A nanobody against the helical face of a CARD domain

A helical surface rich in charged side chains poses a problem for any binder: its polar groups are well served by water, and burying them pays only if they find new partners. The target here, a CARD domain-containing protein from Poeciliinae, presents such a surface, with acidic and basic residues set among a histidine and a few aliphatic side chains.

The target sequence is: MNLVPVRPKFVEKVSEEILKRLLDDLLSDGVFNHSEIEGILQKNPIRADKARDTIDAVMNKGQRACRLMIKRLHHRDPTLSNQKKLNI

The starting nanobody is: EVQLVESGGGLVQPGGSLRLSCAASDYTGRIASMGWYRQAPGKGREFVAAINSRGNTNYADSVKGRFTISRDNSKNTVYLQMNSLRAEDTAVYYCAALITRSLLRTYWGQGTQVTVSS

Predicted starting complex, target first:
């Protein structure tokens, strides 16, 4: 999965603002539904835990979900997705 | 202030039907998704159904085939048609909305009581 190399920096560095914008993008893309997003937000009061839950859930959804997340993350904060060419 | 106003709750016999509605007002930005949660006495709040801005719906397994979520053309009002009601559906039903102005946030209504009792 192409998100594996992204995971450590994403969890450490993603702001709550970028994370919520990313969740909105993934909702629009159909990667997450309402209940999954609400679950991520409600279960995880700490930013890093929200980030872990988000990226792990996307990785569990398969290659298409991962490609969509990489695309959306690159748009929102390219420093967190900064890797050579899409390799998914 | 964002307001979500539920209506349509009430007392109904098993096997009966109710239709809930929820209207969002006094918001800015975009409604990304609207839906319903419910909470029975002594239990946690559980997801029931939602519809996103693209019209995609999702349902809790316990209500699939019995409940239908829909929305009006303005996309700021959602409806929950509840058919084949059971005693287990007794709960306070809360409207929930994911709304984004600059950031995505959750907003809740005050709830409407649904009681299924013979």
């Amino acid at each position: 999965m192409n998100l594996v190399p992204v995971r450590p920096k994403f969890v450490e560095k993603v702001s709550e603002e970028i994370l919520k914008r990313l969740l909105d993008d993934l909702l629009s893309d159909g990667v997450f539904n309402h209940s999954e997003i609400e679950g991520i937000l409600q279960k995880n009061p700490i930013r890093a835990d929200k980030a872990r839950d988000t990226i792990d859930a996307v990785m569990n959804k398969g290659q298409r979900a991962c490609r969509l997340m990489i695309k959306r993350l690159h748009h929102r904060d390219p420093t967190l997705s900064n890797q050579k060419k899409l390799n998914i | 202030e964002v307001q979500l106003v539920e209506s349509g709750g009430g007392l109904v016999q098993p096997g009966g039907s109710l239709r809930l509605s929820c209207a969002a007002s006094d918001y800015t930005g975009r409604i990304a998704s609207m839906g319903w949660y419910r909470q029975a006495p002594g239990k946690g709040r559980e997801f029931v159904a939602a519809i996103n801005s693209r019209g995609n719906t999702n349902y809790a397994d316990s209500v699939k085939g019995r409940f239908t979520i829909s929305r009006d053309n303005s996309k700021n009002t959602v409806y929950l048609q509840m058919n084949s009601l059971r005693a287990e559906d007794t709960a306070v039903y809360y409207c929930a909305a994911l709304i984004t102005r600059s950031l995505l946030r959750t907003y809740w209504g005050q709830g409407t009581q649904v009681t299924v009792s013979s």

All structures and binding outcomes here are computed predictions, and none has been measured. Residues are numbered sequentially along each chain, not by an antibody scheme. Each mutant is made from the working design, the best nanobody so far, and compared with it.

Consider Leu104Ser, in CDR3. Relative to the starting design, predicted affinity is lowered. The leucine lies in light contact with target Lys20, Leu23, Asp24 and Ile37, whereas the serine mutant has no reliable placement on the target. A small hydroxyl side chain is probably a poor substitute beside two aliphatic residues. Leucine stays.

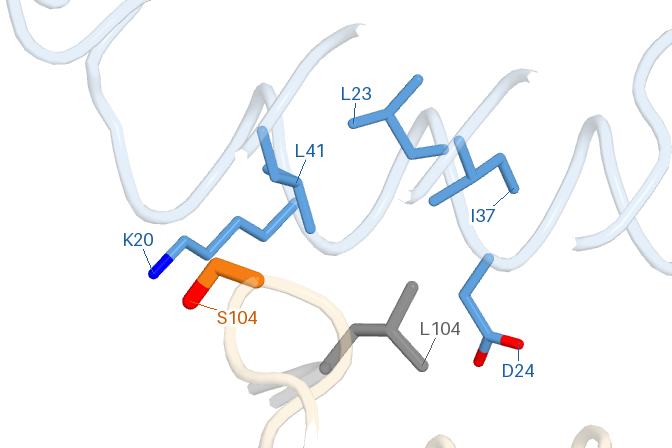
Leu104Ser overlaid near target Lys20, Leu23, Asp24 and Ile37, with the old side chain gray, the new one orange and target residues blue. Only one of the repeated predictions is pictured each time, with dashes for its possible hydrogen bonds; a bond that most other predictions lack is treated as absent in the text.

Predicted affinity after Asn58Thr + Leu103Gly stands far above that of the working design. In CDR2, threonine rests against target Asn33 as asparagine does. In CDR3, glycine gives up the leucine's contact with target Glu17 and only grazes Lys20 and Arg21. Its neighbor Leu104 gains a main-chain hydrogen bond to the backbone of target Lys20, perhaps because glycine lets the loop settle closer. Binder Thr100 and Trp108 now meet target Asp24 and Glu38 respectively, while binder Thr106 loses its packing against Glu38. Neither mutation can be credited alone, and both enter the working design.

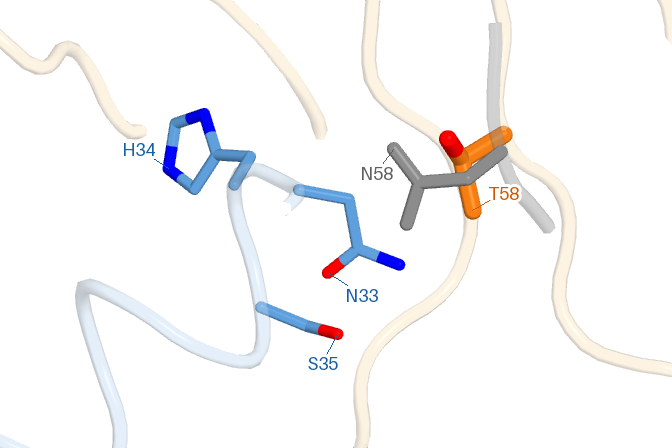
Asn58Thr beside target Asn33, His34 and Ser35.

Should the binder carry Asn52Gly + Gly103Tyr, its affinity is expected to fall sharply. Asn52 in CDR2 only brushes target Leu27, and the mutant yields no dependable complex to inspect. Tyrosine may crowd the loop near target Lys20 and Arg21, or glycine may loosen CDR2. The pair is discarded.

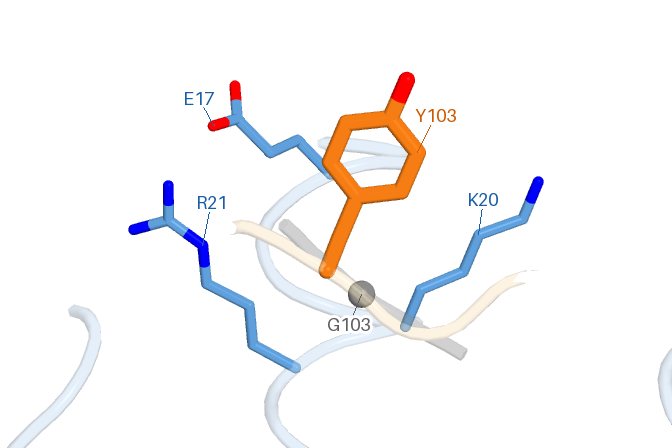
Gly103Tyr with target Glu17, Lys20 and Arg21.

The computed verdict on Ser102Arg + Leu104Asp is a large loss. In the working design, the backbone of Ser102 hydrogen-bonds to target Arg21, and Leu104 nestles against target Leu23, Asp24 and Ile37. The mutant's binding mode is uncertain, but each CDR3 mutation would bring like charges together, and aspartate would also sacrifice hydrophobic contact. Neither is kept.

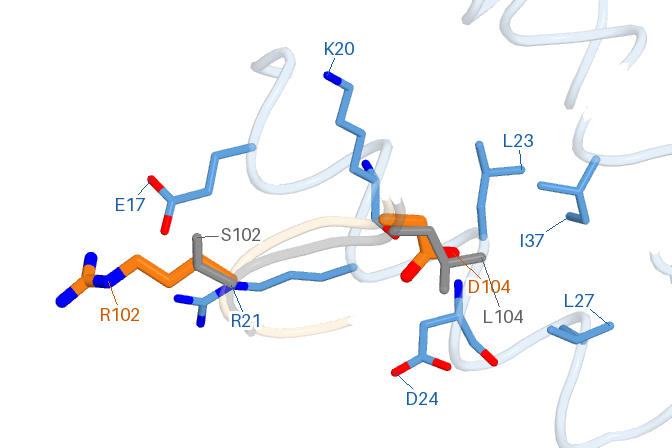
Ser102Arg + Leu104Asp overlaid near target Arg21, Leu23, Asp24 and Ile37.

Judged against the working design, Asn52Leu + Thr58Tyr confers greatly diminished predicted binding. These CDR2 positions lie by target Leu27 and Asn33 respectively, and their new contacts cannot be assigned. An aromatic ring may be too large for the threonine's place, although the leucine could equally be responsible. The working design is unchanged.

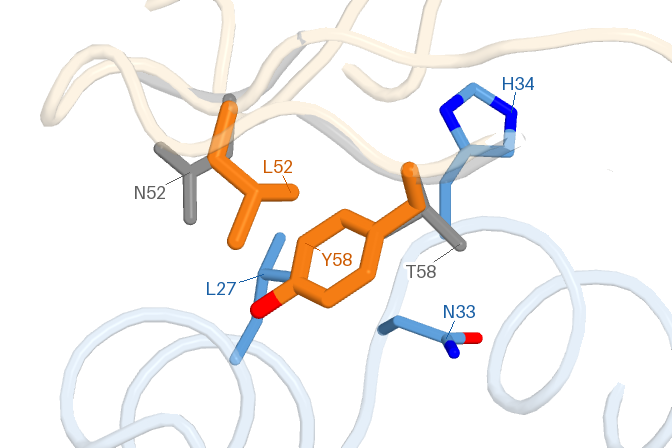
Asn52Leu + Thr58Tyr overlaid near target Leu27, Asn33 and His34.

Modelled binding after Ala96Phe + Leu104Phe deteriorates severely. Ala96, at the base of CDR3, just reaches target His34, while Leu104 covers the target's Leu23 and Ile37 patch. No convincing complex forms with the two phenylalanines. Since both positions remain hydrophobic, size or shape is the likelier difficulty, and the pair is dropped.

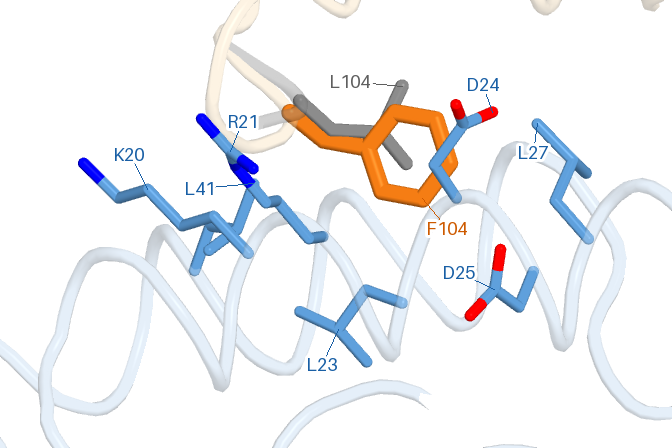
Leu104Phe overlaid among target Lys20, Leu23, Asp24 and Leu27.

Consider Ser33His + Gly103Glu. Predicted affinity is greatly lowered. Ser33 in CDR1 both touches and hydrogen-bonds to target His34, a close fit that an imidazole would probably disturb. Glutamate might seem suited to target Lys20 and Arg21, but it costs the glycine's flexibility. With no trustworthy structure for the mutant, the cause stays open, and neither change is retained.

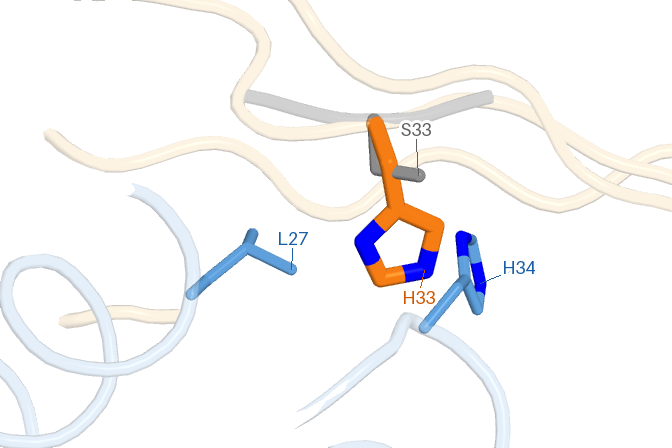
Ser33His overlaid beside target Leu27 and His34.

Computed affinity after Thr106His stands above that of the working design. This CDR3 threonine only skims target Glu38 and Leu41. Histidine reaches farther, forming a hydrogen bond to target His34 and lying against both His34 and Glu38. The gain belongs to this single mutation, plausibly because the ring supplies a polar partner and a packing surface together. His106 is carried forward.

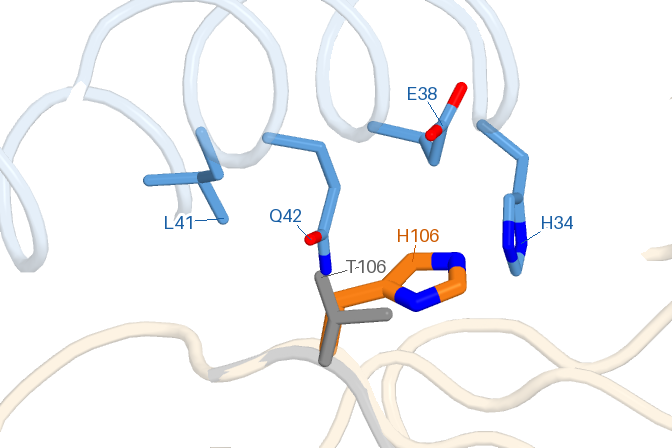
Thr106His with target His34, Glu38, Leu41 and Gln42.

Should the binder carry Ala50Val + Gly103Arg, its affinity is predicted to fall steeply. The methyl group of Ala50 in CDR2 sits against target His34, where a branched side chain may not fit. Arginine would add positive charge near target Lys20 and Arg21. Both explanations are inferences, as the mutant cannot be placed with confidence. It is set aside.

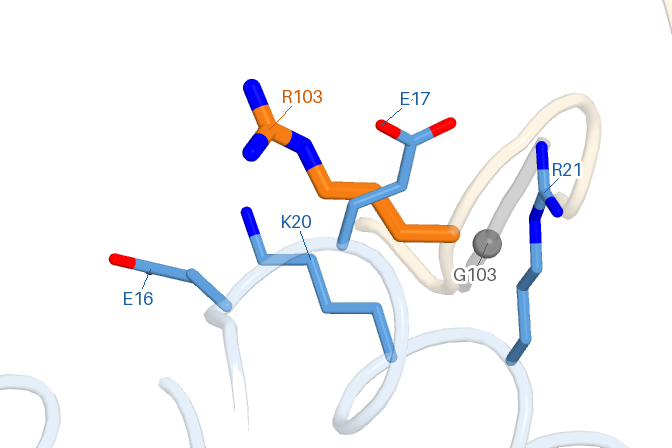
Gly103Arg overlaid near target Glu16, Glu17, Lys20 and Arg21.

For Arg30Tyr + Leu98His, the predicted verdict is a heavy loss. Arg30 in CDR1 forms a salt bridge with target Asp24, and Leu98 in CDR3 leans on target His34 and Ile37. The new contacts are unresolved, but tyrosine cannot supply the charge, and histidine puts polar atoms where a hydrocarbon serves. Both original residues remain.

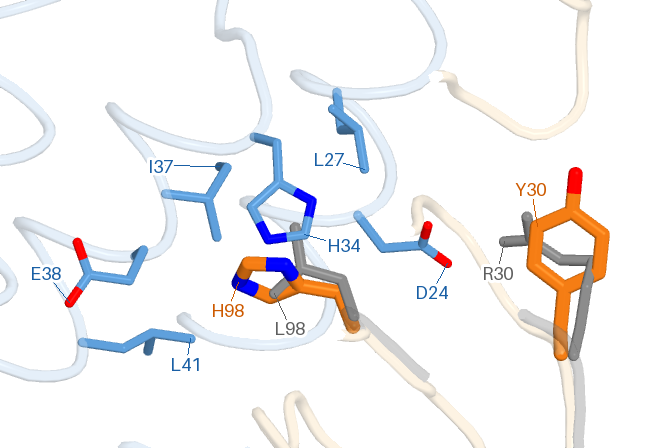
Arg30Tyr + Leu98His overlaid near target Asp24, His34 and Ile37.

Judged against the working design, Arg54Tyr + Ser102Gly confers improved predicted binding. Arg54 in CDR2 hydrogen-bonds to the backbone of target Ser28. Tyrosine instead lays its ring on target Leu27 and Ser28 and hydrogen-bonds to Asp24, an apparent match for this partly apolar, partly polar surface. Gly102 preserves the backbone hydrogen bond to target Arg21, which needs no side chain, though binder Thr100 eases away from target Asp24. The two contributions are not separated, and both mutations join the working design.

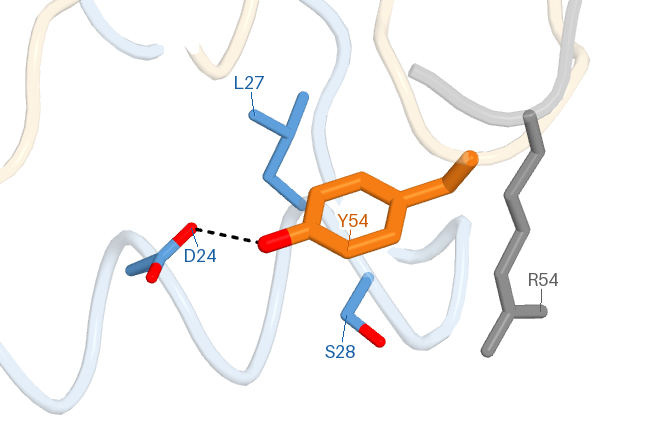
Arg54Tyr with target Asp24, Leu27 and Ser28.

Predicted binding after Gly35Leu deteriorates sharply. Binder Gly35, at the end of CDR1, makes only glancing contact with target His34, yet leucine here leaves no well-defined complex. The glycine's value may be the room it leaves for that histidine and the binder side chains around it. Glycine is retained.

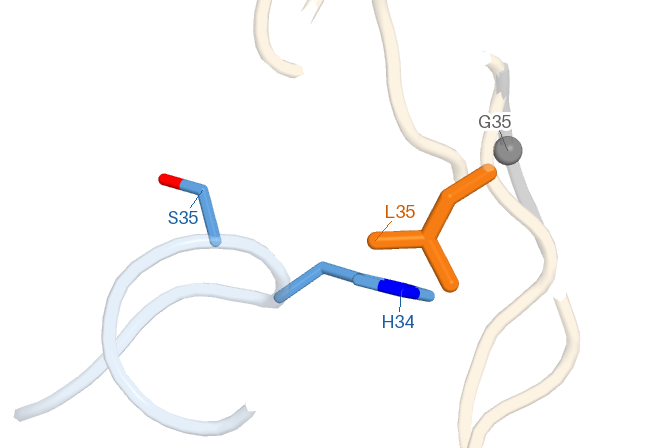
Gly35Leu overlaid beside target His34 and Ser35.

Consider Gly35Pro + Gly102Leu. Modelled affinity is much lowered, and the bound arrangement becomes uncertain. Proline may distort the strand near target His34, while leucine may hinder the turn that presents a backbone hydrogen bond to target Arg21. Either could account for the loss, and both glycines stay.

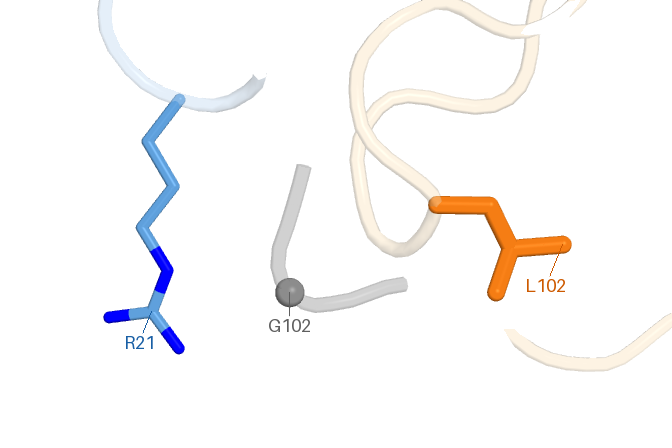
Gly102Leu overlaid beside target Arg21.

Expected affinity after Gly103Leu + Arg105Lys stands far below that of the working design. Locally, both CDR3 changes look harmless: leucine packs against target Lys20, and lysine makes no persistent contact where arginine holds a like charge near that same residue. Elsewhere, however, binder Leu104 loses its backbone hydrogen bond to target Lys20, and binder Tyr54 loses its packing on target Leu27. That hydrogen bond is also absent from the starting design, which likewise has Leu103, suggesting that leucine here shifts the loop. The mutant is rejected.

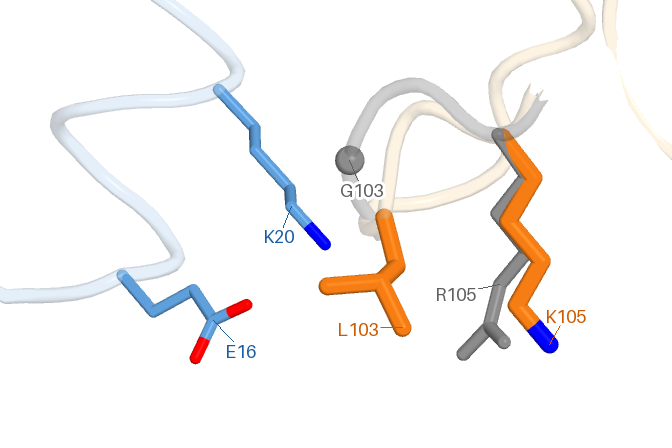
Gly103Leu + Arg105Lys near target Glu16 and Lys20, with the old binder laid onto the new pose.

Should the binder carry Tyr54Leu + Gly103Met, its computed affinity falls a long way. Leucine scarcely reaches target Ser28 and loses the tyrosine's hydrogen bond to Asp24 and contact with Leu27. Methionine gains packing against target Glu17 and Lys20, and binder Thr100 returns to target Asp24. These additions apparently fail to compensate, though methionine may carry a cost of its own. Neither mutation is adopted.

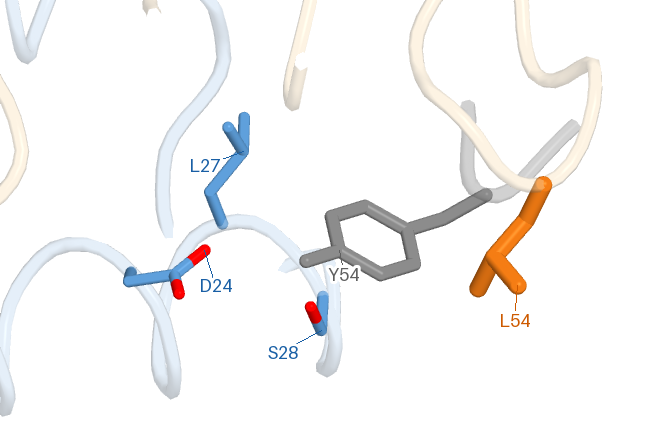
Tyr54Leu with target Asp24, Leu27 and Ser28.

The computed verdict on Arg30Ser is a large loss. Serine is short and uncharged, so it cannot reproduce the salt bridge to target Asp24, and no credible binding mode emerges. This single mutation isolates the importance of Arg30 and agrees with the earlier loss when tyrosine takes its place in a pair. Arginine stays.

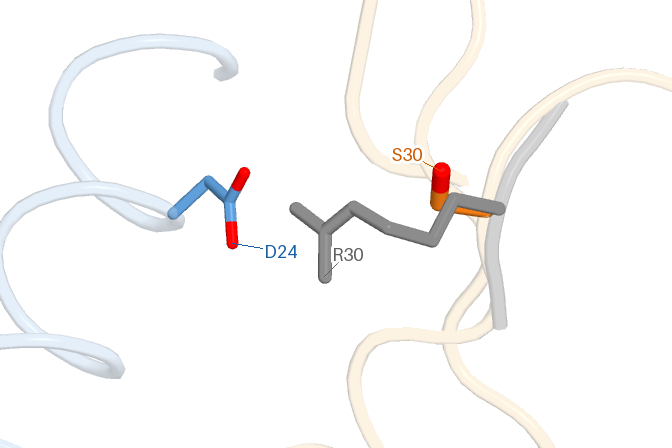
Arg30Ser overlaid beside target Asp24.

Judged against the working design, Asn52Ile + Thr100Tyr confers far weaker predicted binding. Asn52 and the CDR3 residue Thr100 make only marginal contact with target Leu27 and Asp24 respectively, and the mutant's geometry is unsettled, so contacts do not explain the result. Asn52 may support the shape of CDR2, but it is never changed alone. The pair is not kept.

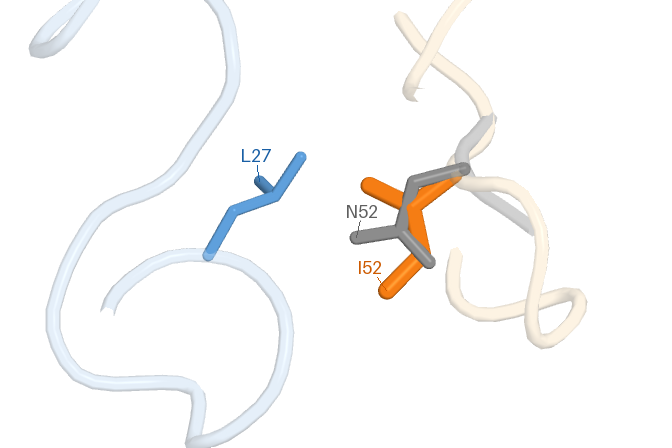
Asn52Ile overlaid beside target Leu27.

The best design overall carries Arg54Tyr + Asn58Thr + Ser102Gly + Leu103Gly + Thr106His. It is predicted to bind far better than the starting nanobody, and its interface is modelled with confidence.

Its sequence is: EVQLVESGGGLVQPGGSLRLSCAASDYTGRIASMGWYRQAPGKGREFVAAINSYGNTTYADSVKGRFTISRDNSKNTVYLQMNSLRAEDTAVYYCAALITRGGLRHYWGQGTQVTVSS

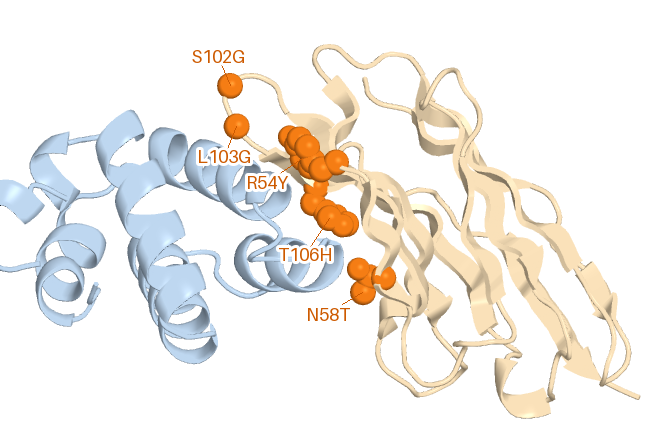
The whole final complex, with the target pale blue, the binder pale orange and side chains that differ from the start as orange spheres.

The predictions favor a binder organized around two target residues, Asp24 and His34. Asp24 takes a salt bridge from binder Arg30 and a hydrogen bond from binder Tyr54, whose ring also covers target Leu27 and Ser28. His34 is best accommodated by small binder residues, Ser33, Gly35 and Ala50, with Tyr37, Leu98 and a hydrogen-bonding His106 around it. Nearby, binder Tyr37, His106 and Trp108 meet target Glu38, while binder Phe47 and Thr58 rest on target Ser35 and Asn33 respectively.

In CDR3, the predictions favor glycines at 102 and 103, backbone hydrogen bonds to target Lys20 and Arg21, and a leucine at 104 for the aliphatic patch of target Leu23 and Ile37. The clearest changes to avoid, each tested alone, are trading Arg30 or Leu104 for serine and filling the space at Gly35. Paired mutations also argue, less directly, against replacing binder Asn52, adding bulk at binder positions 33, 50 and 96, or placing large side chains at 102 and 103, even when these make new contacts of their own.